Side-chain substitutions in a nanobody directed at ribosomal protein uL24

The target is the large ribosomal subunit protein uL24 of the Bacteroidota/Chlorobiota group, possibly a single domain of it.

Target sequence: MKLKIKKNDTVVVIAGNDKGKTGRVLEVIPDKMRILVEGINIRVKATRPNPNNQQGGLVHKEMPVHYSNVMLMDADKNPSRVGIRLSNKLDSKGKAIKVRYTKSNDKEI

Starting nanobody, numbered sequentially along the chain: EVQLVESGGGLVQTGDSLRLSCAASGSDLSSESMAWFRQAPGKQRELVARVSSSGTTYYADFAKVRFTISRDTAKQTVYLQMSSLRPEDTAVYYCAVYYNDRDYWGQGTQVTVSS

Backbone model:
């Protein structure tokens, strides 16, 4: 199954500790069905002093979440499932190009 | 496996009306956008109309006034009502859907409009 969510999409978390939070997709990890979402699933990692950061300290890092725990936000800021449909445009071989759309309002993404 | 079967084509005269049907089977397509395309001899296949699961429609410019797409979700059937047919509407009309990472197309139904 191909992931329909792409980098730079805005998503809302629908399950877990971050439920209701929104964020931009930073990275898609297709082979694990996971994504990194800005500000979501943050873990704290301690860093030791080094030449670039002599003080050390705590670093916040987004950790992957399963794509089933998020939904895409449509242009009206409502959560939506993503569909794929045939468009009115053709590629160089005359085949219909596929486009993503938000099922909530039927608008192309 | 999804199957699409078009019907309702035939030979008609300029000015006639014709209703095409597309019966879908093999999977529940009620949440998918479905479309009619056509291909005239020697021309590229072109979108005629599509209809979403919520009933939102889109039409190519040549179809906006004369054609109406609709669907009956309970029957898994999509219709194309064609009015005021012209010889340039002569083509094979195809039903299509994108589902589960694949394109599905019917075999097509021939519409021939004589002058």
């Amino acid at each position: 199954m191909k992931l329909k969510i792409k980098k730079n999409d805005t998503v809302v978390v629908i399950a877990g500790n971050d439920k209701g939070k929104t964020g931009r997709v930073l990275e898609v990890i297709p082979d694990k069905m996971r994504i990194l979402v800005e500000g979501i699933n943050i873990r704290v990692k301690a860093t030791r002093p080094n030449p670039n950061n002599q003080q050390g300290g705590l670093v916040h890092k987004e950790m992957p979440v399963h794509y089933s725990n998020v939904m895409l936000m449509d242009a009206d800021k409502n959560p939506s499932r993503v569909g794929i449909r045939l468009s009115n445009k053709l590629d160089s071989k005359g085949k219909a190009i596929k486009v993503r759309y938000t099922k909530s309002n039927d608008k192309e993404i | 496996e999804v199957q699409l079967v078009e019907s309702g084509g035939g030979l008609v005269q300029t000015g006639d009306s014709l209703r095409l049907s597309c019966a879908a089977s093999g999977s529940d397509l009620s949440s998918e956008s479905m479309a009619w395309f056509r291909q005239a001899p020697g021309k590229q296949r072109e979108l005629v109309a599509r209809v979403s699961s919520s009933g939102t429609t889109y039409y190519a410019d040549f179809a906006k006034v004369r054609f109406t797409i609709s669907r009956d979700t309970a029957k898994q059937t999509v219709y194309l009502q064609m009015s005021s047919l012209r010889p340039e509407d002569t083509a094979v009309y195809y039903c299509a859907v994108y589902y589960n990472d694949r394109d599905y197309w019917g075999q097509g139904t021939q519409v021939t409009v004589s002058s």

Binding has not been measured, and every structure and outcome described here is a computational prediction.

The first candidate carries S54->K in CDR2, where the serine hydrogen-bonds to target D106. Against the starting design, predicted binding is stronger. The lysine trades that bond for one to the backbone of target S104, and binder D103 gains a contact with target K98. The longer side chain may help by reaching a backbone carbonyl while bringing positive charge near the acidic D106. This candidate becomes the template, the best design so far and the one in which further substitutions are made.

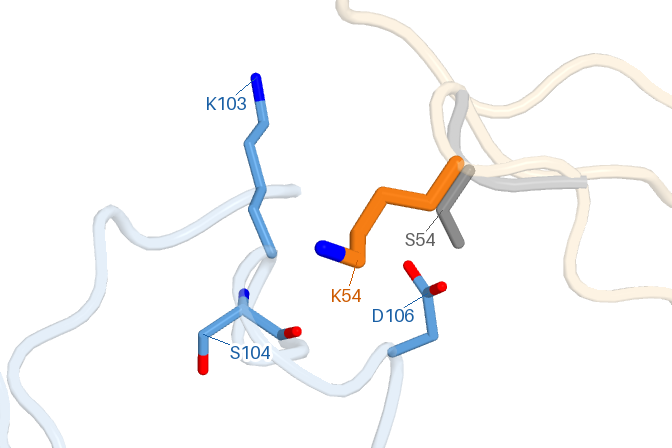
S54->K beside target K103, S104 and D106, with the old side chain in gray, the new one in orange and target residues in blue. These views use one predicted model apiece and draw its polar contacts as dashes; only those that persist from model to model count as bonds in the text.

Consider next R50->E, which reverses the charge of a CDR2 arginine lying against the like-charged target R85. The substitution is predicted to hurt binding, and the template is kept. The glutamate does form a salt bridge with R85, and binder S33 gains a hydrogen bond to target Y101, while binder D103 loses its packing against target K98. These mostly favorable changes do not readily explain the result.

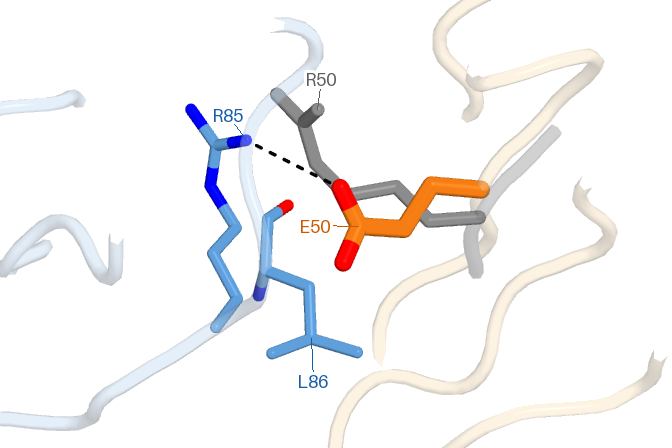
R50->E with target R85 and L86.

Y98->V shrinks a CDR3 residue that rests on target I84 and K98. Owing to this substitution, the modelled complex strengthens, and valine enters the template. It contacts target I84, R85 and L86, and binder D101 gains a backbone hydrogen bond to target K98. A compact nonpolar side chain probably fits this stretch of strand better than the aromatic ring, letting the loop settle against the target.

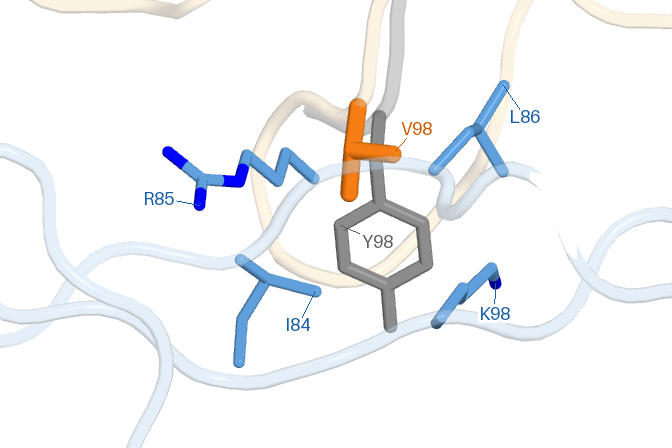
Y98->V among target I84, R85, L86 and K98.

The next candidate combines R50->Q, V98->I and D103->M. In the template, R50 lies against target R85, V98 covers target I84 to L86, and D103 touches target L86 and forms a salt bridge with target K98. Relative to the template, predicted binding is far weaker, and the candidate is dropped. No reliable bound arrangement emerges, so its contacts cannot be read. Enlarging two CDR3 residues near L86 may crowd the site, but no single substitution can be blamed.

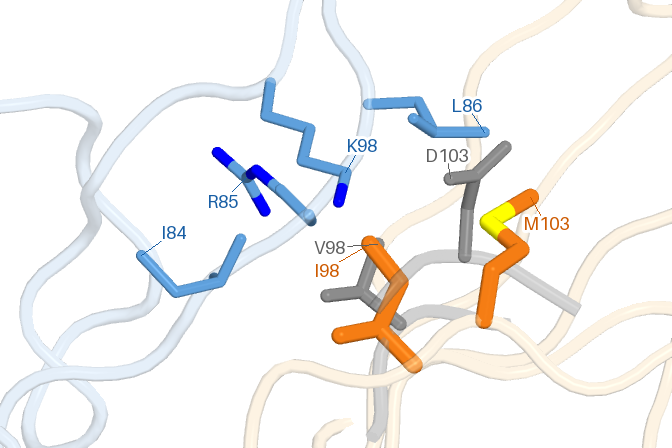
V98->I and D103->M with target I84, R85, L86 and K98.

We turn to V98->D, which places a charge where the valine meets target I84, R85 and L86. It is expected to impair binding, so valine stays. The aspartate still touches I84 and pairs with target K98, but leaves R85 and L86. Binder D103 loses its own salt bridge to K98, while binder D101 gains one to target K2. The new ion pairs apparently do not repay the cost of putting a carboxylate, which is expensive to strip of water, on a largely hydrophobic patch.

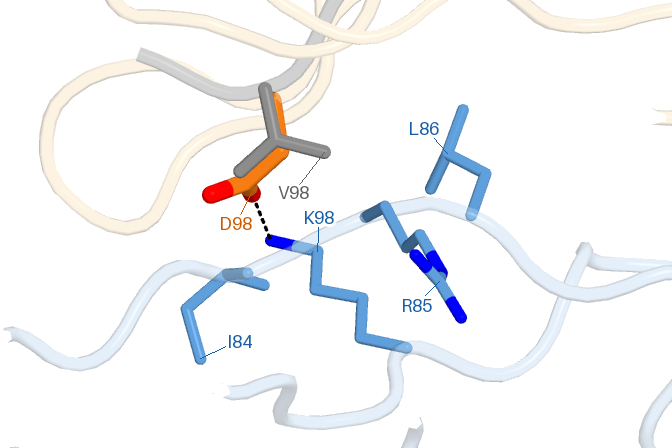
V98->D with target I84, R85, L86 and K98.

S31->D alters a CDR1 serine that makes a backbone hydrogen bond to target K103. With this substitution, the modelled complex holds about as well as before, and the template is unchanged. The aspartate keeps that bond and adds salt bridges to target R81 and K103. Such pairs, if exposed to solvent, may gain little over the interactions with water that they replace.

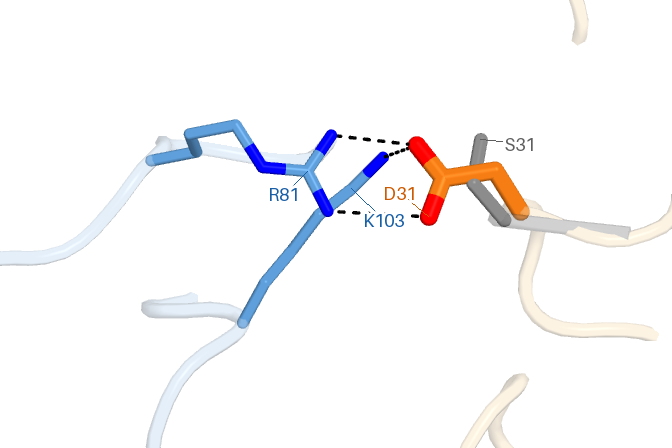
S31->D with target R81 and K103.

S31->D then returns alongside S33->T and D101->Q. The template's S31 bonds through the backbone to target K103, S33 rests on target R85, and D101 in CDR3 has a backbone hydrogen bond to target K98. Compared with the template, predicted binding is stronger, and all three substitutions are carried forward. D31 again pairs with target R81 and K103, now also packing against the latter. T33 keeps the R85 contact and hydrogen-bonds to target Y101. Q101 retains the bond to K98, lies against target K2 and K4, and hydrogen-bonds to the K2 backbone, while binder V98 gains contact with target K98. Since S31->D alone made little difference, the gain probably involves one or both of the others, though their shares cannot be separated.

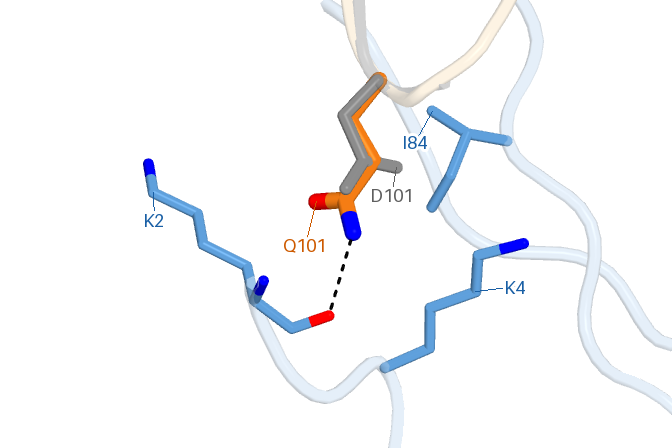
D101->Q with target K2, K4 and I84.

Consider now S52->D, Y58->F and R102->S together. In CDR2, S52 hydrogen-bonds to target D106 and Y58 to target N88, while R102 in CDR3 only grazes target K98. The combination is predicted to hurt binding and is not retained. D52 puts a negative charge beside D106, F58 has no persistent contact, and S102 remains marginal. Binder T56 loses its hydrogen bond to D106 and binder D103 its packing on K98, although binder K54 gains a bond to the backbone of target K103. Repulsion between the two aspartates is a plausible cause, but it is not tested in isolation.

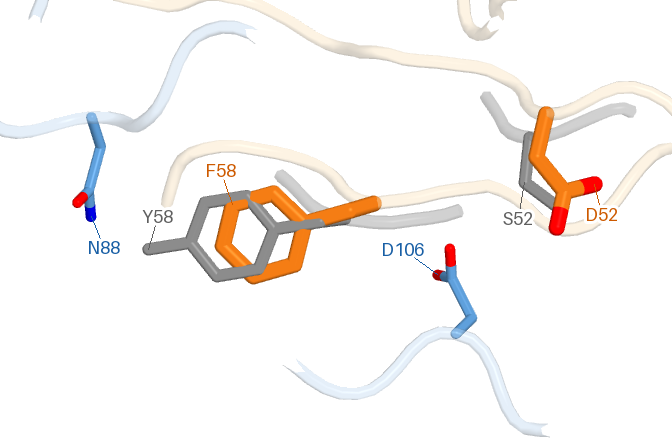
S52->D and Y58->F with target N88 and D106.

Another candidate joins E32->Y, T33->I and T56->K. Beforehand, E32 in CDR1 brushes target K103, T33 contacts target R85 and Y101, and T56 in CDR2 both touches and hydrogen-bonds to target D106. Owing to the three together, the modelled complex weakens, and the template stands. Y32 finds no steady partner, and I33 lies against R85 and Y101 without a hydrogen bond. K56 still touches D106 but bonds to the backbone of target N105, and binder K54 gains a bond to that of target K103. Extra bulk in CDR1 or the loss of an acid near this basic surface could contribute, but the contacts single out neither.

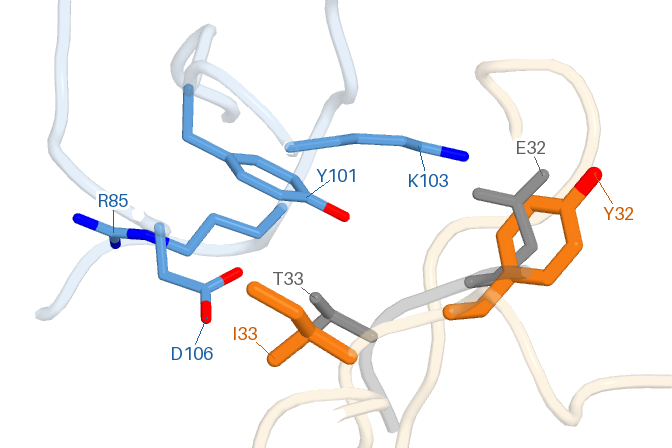
T33->I and E32->Y with target R85, Y101, K103 and D106.

D103->H replaces the CDR3 aspartate that packs against target K98 and forms a salt bridge with it. Against the template, predicted binding is weaker, so aspartate is kept. The histidine touches target L86 and K98 but makes no ion pair. The lost charge need not be the explanation, since the larger ring may simply fit poorly between these two residues.

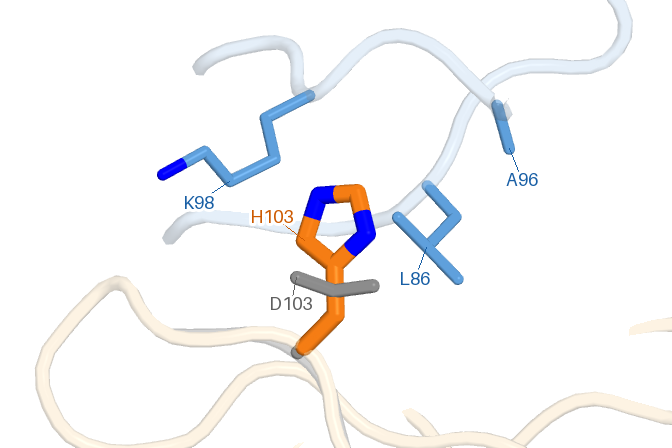
D103->H with target L86, A96 and K98.

Next comes T33->V, at the threonine that rests on target R85 and hydrogen-bonds to target Y101. It is not expected to change binding appreciably, and threonine remains. Valine has nearly the same shape and packs against both residues despite lacking a hydroxyl. This suggests that the fit of a small branched side chain matters more here than the hydrogen bond.

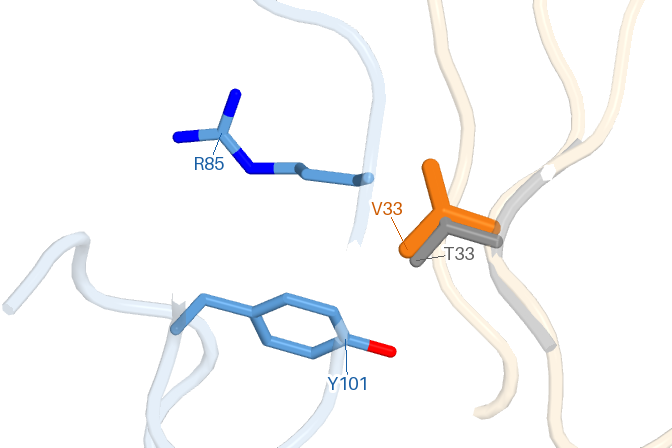
T33->V with target R85 and Y101.

Y58->F, now made alone, removes the hydroxyl that bonds to target N88. With it, the modelled complex remains about as stable, and the template is unchanged. The phenylalanine makes only glancing contact with N88, and binder D31 loses its packing on target K103. The bond to N88 therefore seems dispensable, which points toward the other substitutions in the earlier combination containing Y58->F.

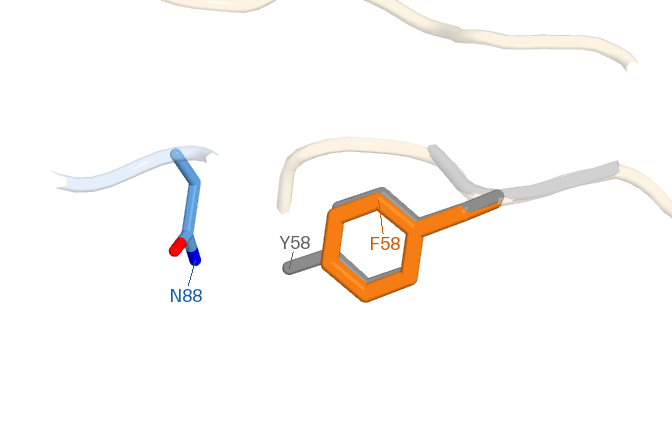
Y58->F with target N88.

T33->R, A96->V and V98->Q are then made together. The template's T33 contacts target R85 and Y101, its A96 in CDR3 lightly touches target L86, and its V98 sits against target I84, R85, L86 and K98. Relative to the template, predicted binding is far weaker, and the candidate is discarded. The model cannot place it on the target with confidence. An arginine beside R85, added bulk near L86 and a polar amide on the hydrophobic patch are all possible liabilities, but their effects cannot be told apart.

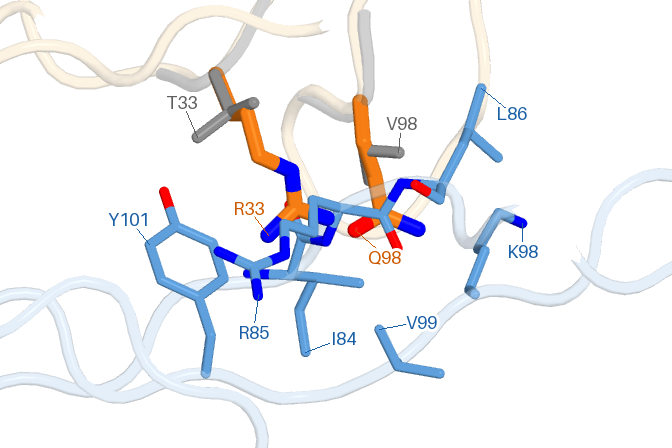
V98->Q and T33->R, overlaid on the template's pose, with target I84, R85, L86, K98, V99 and Y101.

We turn to R102->D, a charge reversal at a residue that scarcely reaches target K98. It is predicted to leave binding essentially unchanged and is not adopted. The aspartate only skims target K2 and K98, so the position is probably too peripheral for its charge to matter much.

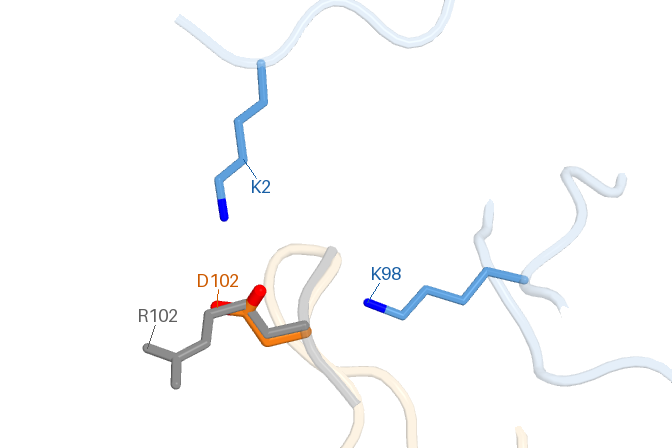
R102->D with target K2 and K98.

R50->S shortens the arginine that lies against target R85. After this substitution, the modelled complex holds much as before, and the template keeps its arginine. The serine makes no lasting contact with the target. Either the lost packing and the relieved repulsion cancel, or neither contributes much.

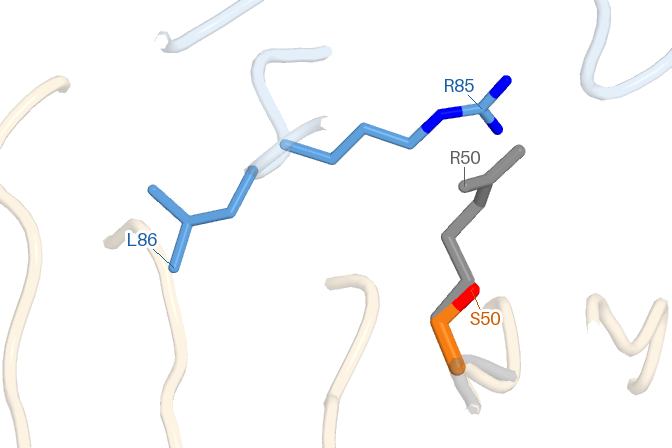
R50->S with target R85 and L86.

T56->Y puts an aromatic ring in place of the threonine that touches and hydrogen-bonds to target D106. Compared with the template, predicted binding is equivalent, and threonine stays. The tyrosine lies against target N105 and D106 and bonds to the backbone of target S104. Meanwhile, binder S52 loses its bond to D106, binder K54 its bond to S104, and binder D31 its packing on target K103. The new contacts appear merely to replace the old.

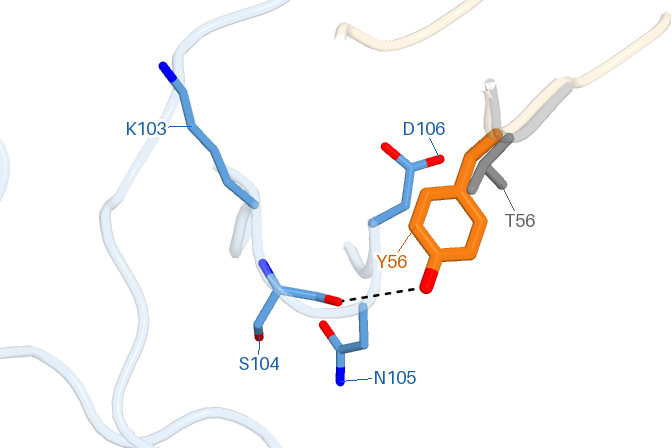
T56->Y with target K103, S104, N105 and D106.

Consider D103->S, which removes the carboxylate paired with target K98 and leaves a smaller side chain. It is not expected to alter binding noticeably, and the template is retained. The serine hardly reaches target L86 or K98. The salt bridge thus appears expendable, and the earlier result with histidine is more plausibly a matter of size or shape.

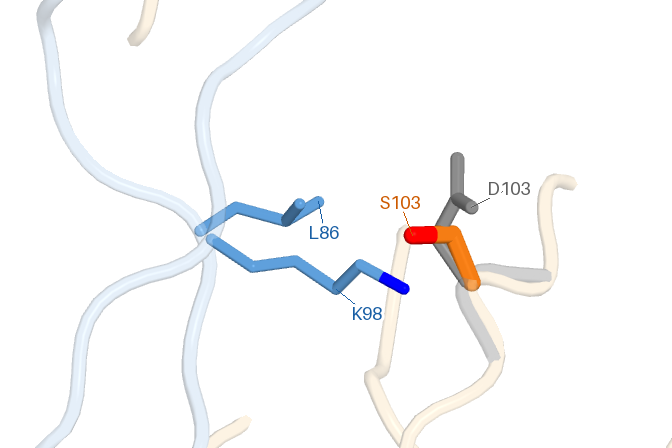
D103->S with target L86 and K98.

R50->E is revisited in the current template, where the arginine still lies against target R85. With the reversal, the modelled complex stays about as strong, and the substitution is not adopted. The glutamate again forms a salt bridge with R85. Its earlier penalty does not recur, so the effect may depend on the surrounding residues, but in neither setting does the ion pair bring a predicted gain.

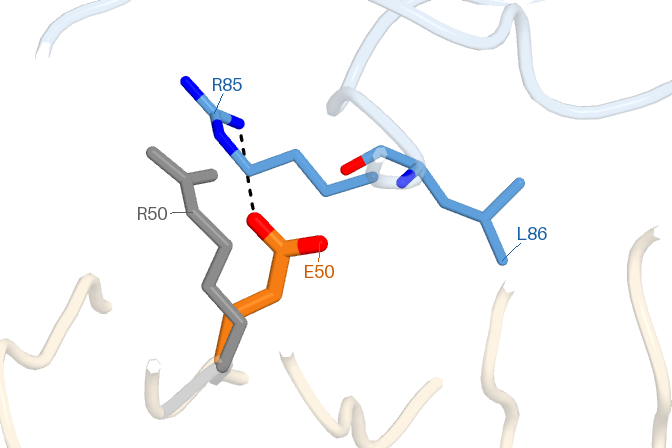
R50->E in the current template, with target R85 and L86.

The best design overall is therefore the template carrying S31->D, S33->T, S54->K, Y98->V and D101->Q. It is predicted to bind far better than the starting nanobody, and its interface is modelled with confidence.

Final sequence: EVQLVESGGGLVQTGDSLRLSCAASGSDLSDETMAWFRQAPGKQRELVARVSSKGTTYYADFAKVRFTISRDTAKQTVYLQMSSLRPEDTAVYYCAVVYNQRDYWGQGTQVTVSS

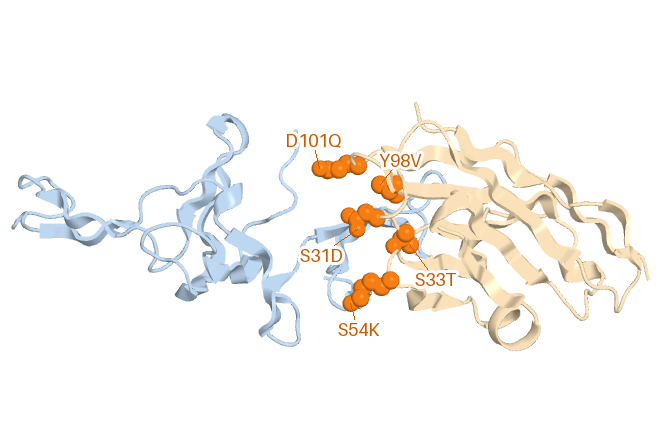
The whole final complex, with the target in pale blue, the binder in pale orange and the side chains that differ from the start as orange spheres.

The predictions favor a binder that covers target I84, R85, L86 and K98 with a compact nonpolar side chain at position 98, where valine does better than tyrosine or aspartate. Binder framework residues extend this surface, with F37 on target L86 and A96, W105 on L86, L47 on N88 and Q44 on L90, although none of them is varied. Near target S104 and D106, the models favor lysine at binder position 54, accompanied by the hydroxyls of S52 and T56, with tyrosine also tolerated at 56. Three further choices are supported as a set: an aspartate at binder position 31 facing target R81 and K103, a small branched residue at 33 against target R85 and Y101, and a glutamine at 101 reaching target K2 and K4. Binder positions 50, 58 and 102 allow some latitude.

The models argue against a carboxylate on the hydrophobic patch and a histidine at binder position 103, where aspartate or serine suffices. Less directly, they disfavor an acid beside target D106 and several simultaneous enlargements around target R85 and L86. Although this face of uL24 is rich in lysine and arginine, no single substitution that adds a salt bridge improves predicted binding, and the favored designs are marked instead by close fit and by hydrogen bonds to the target backbone.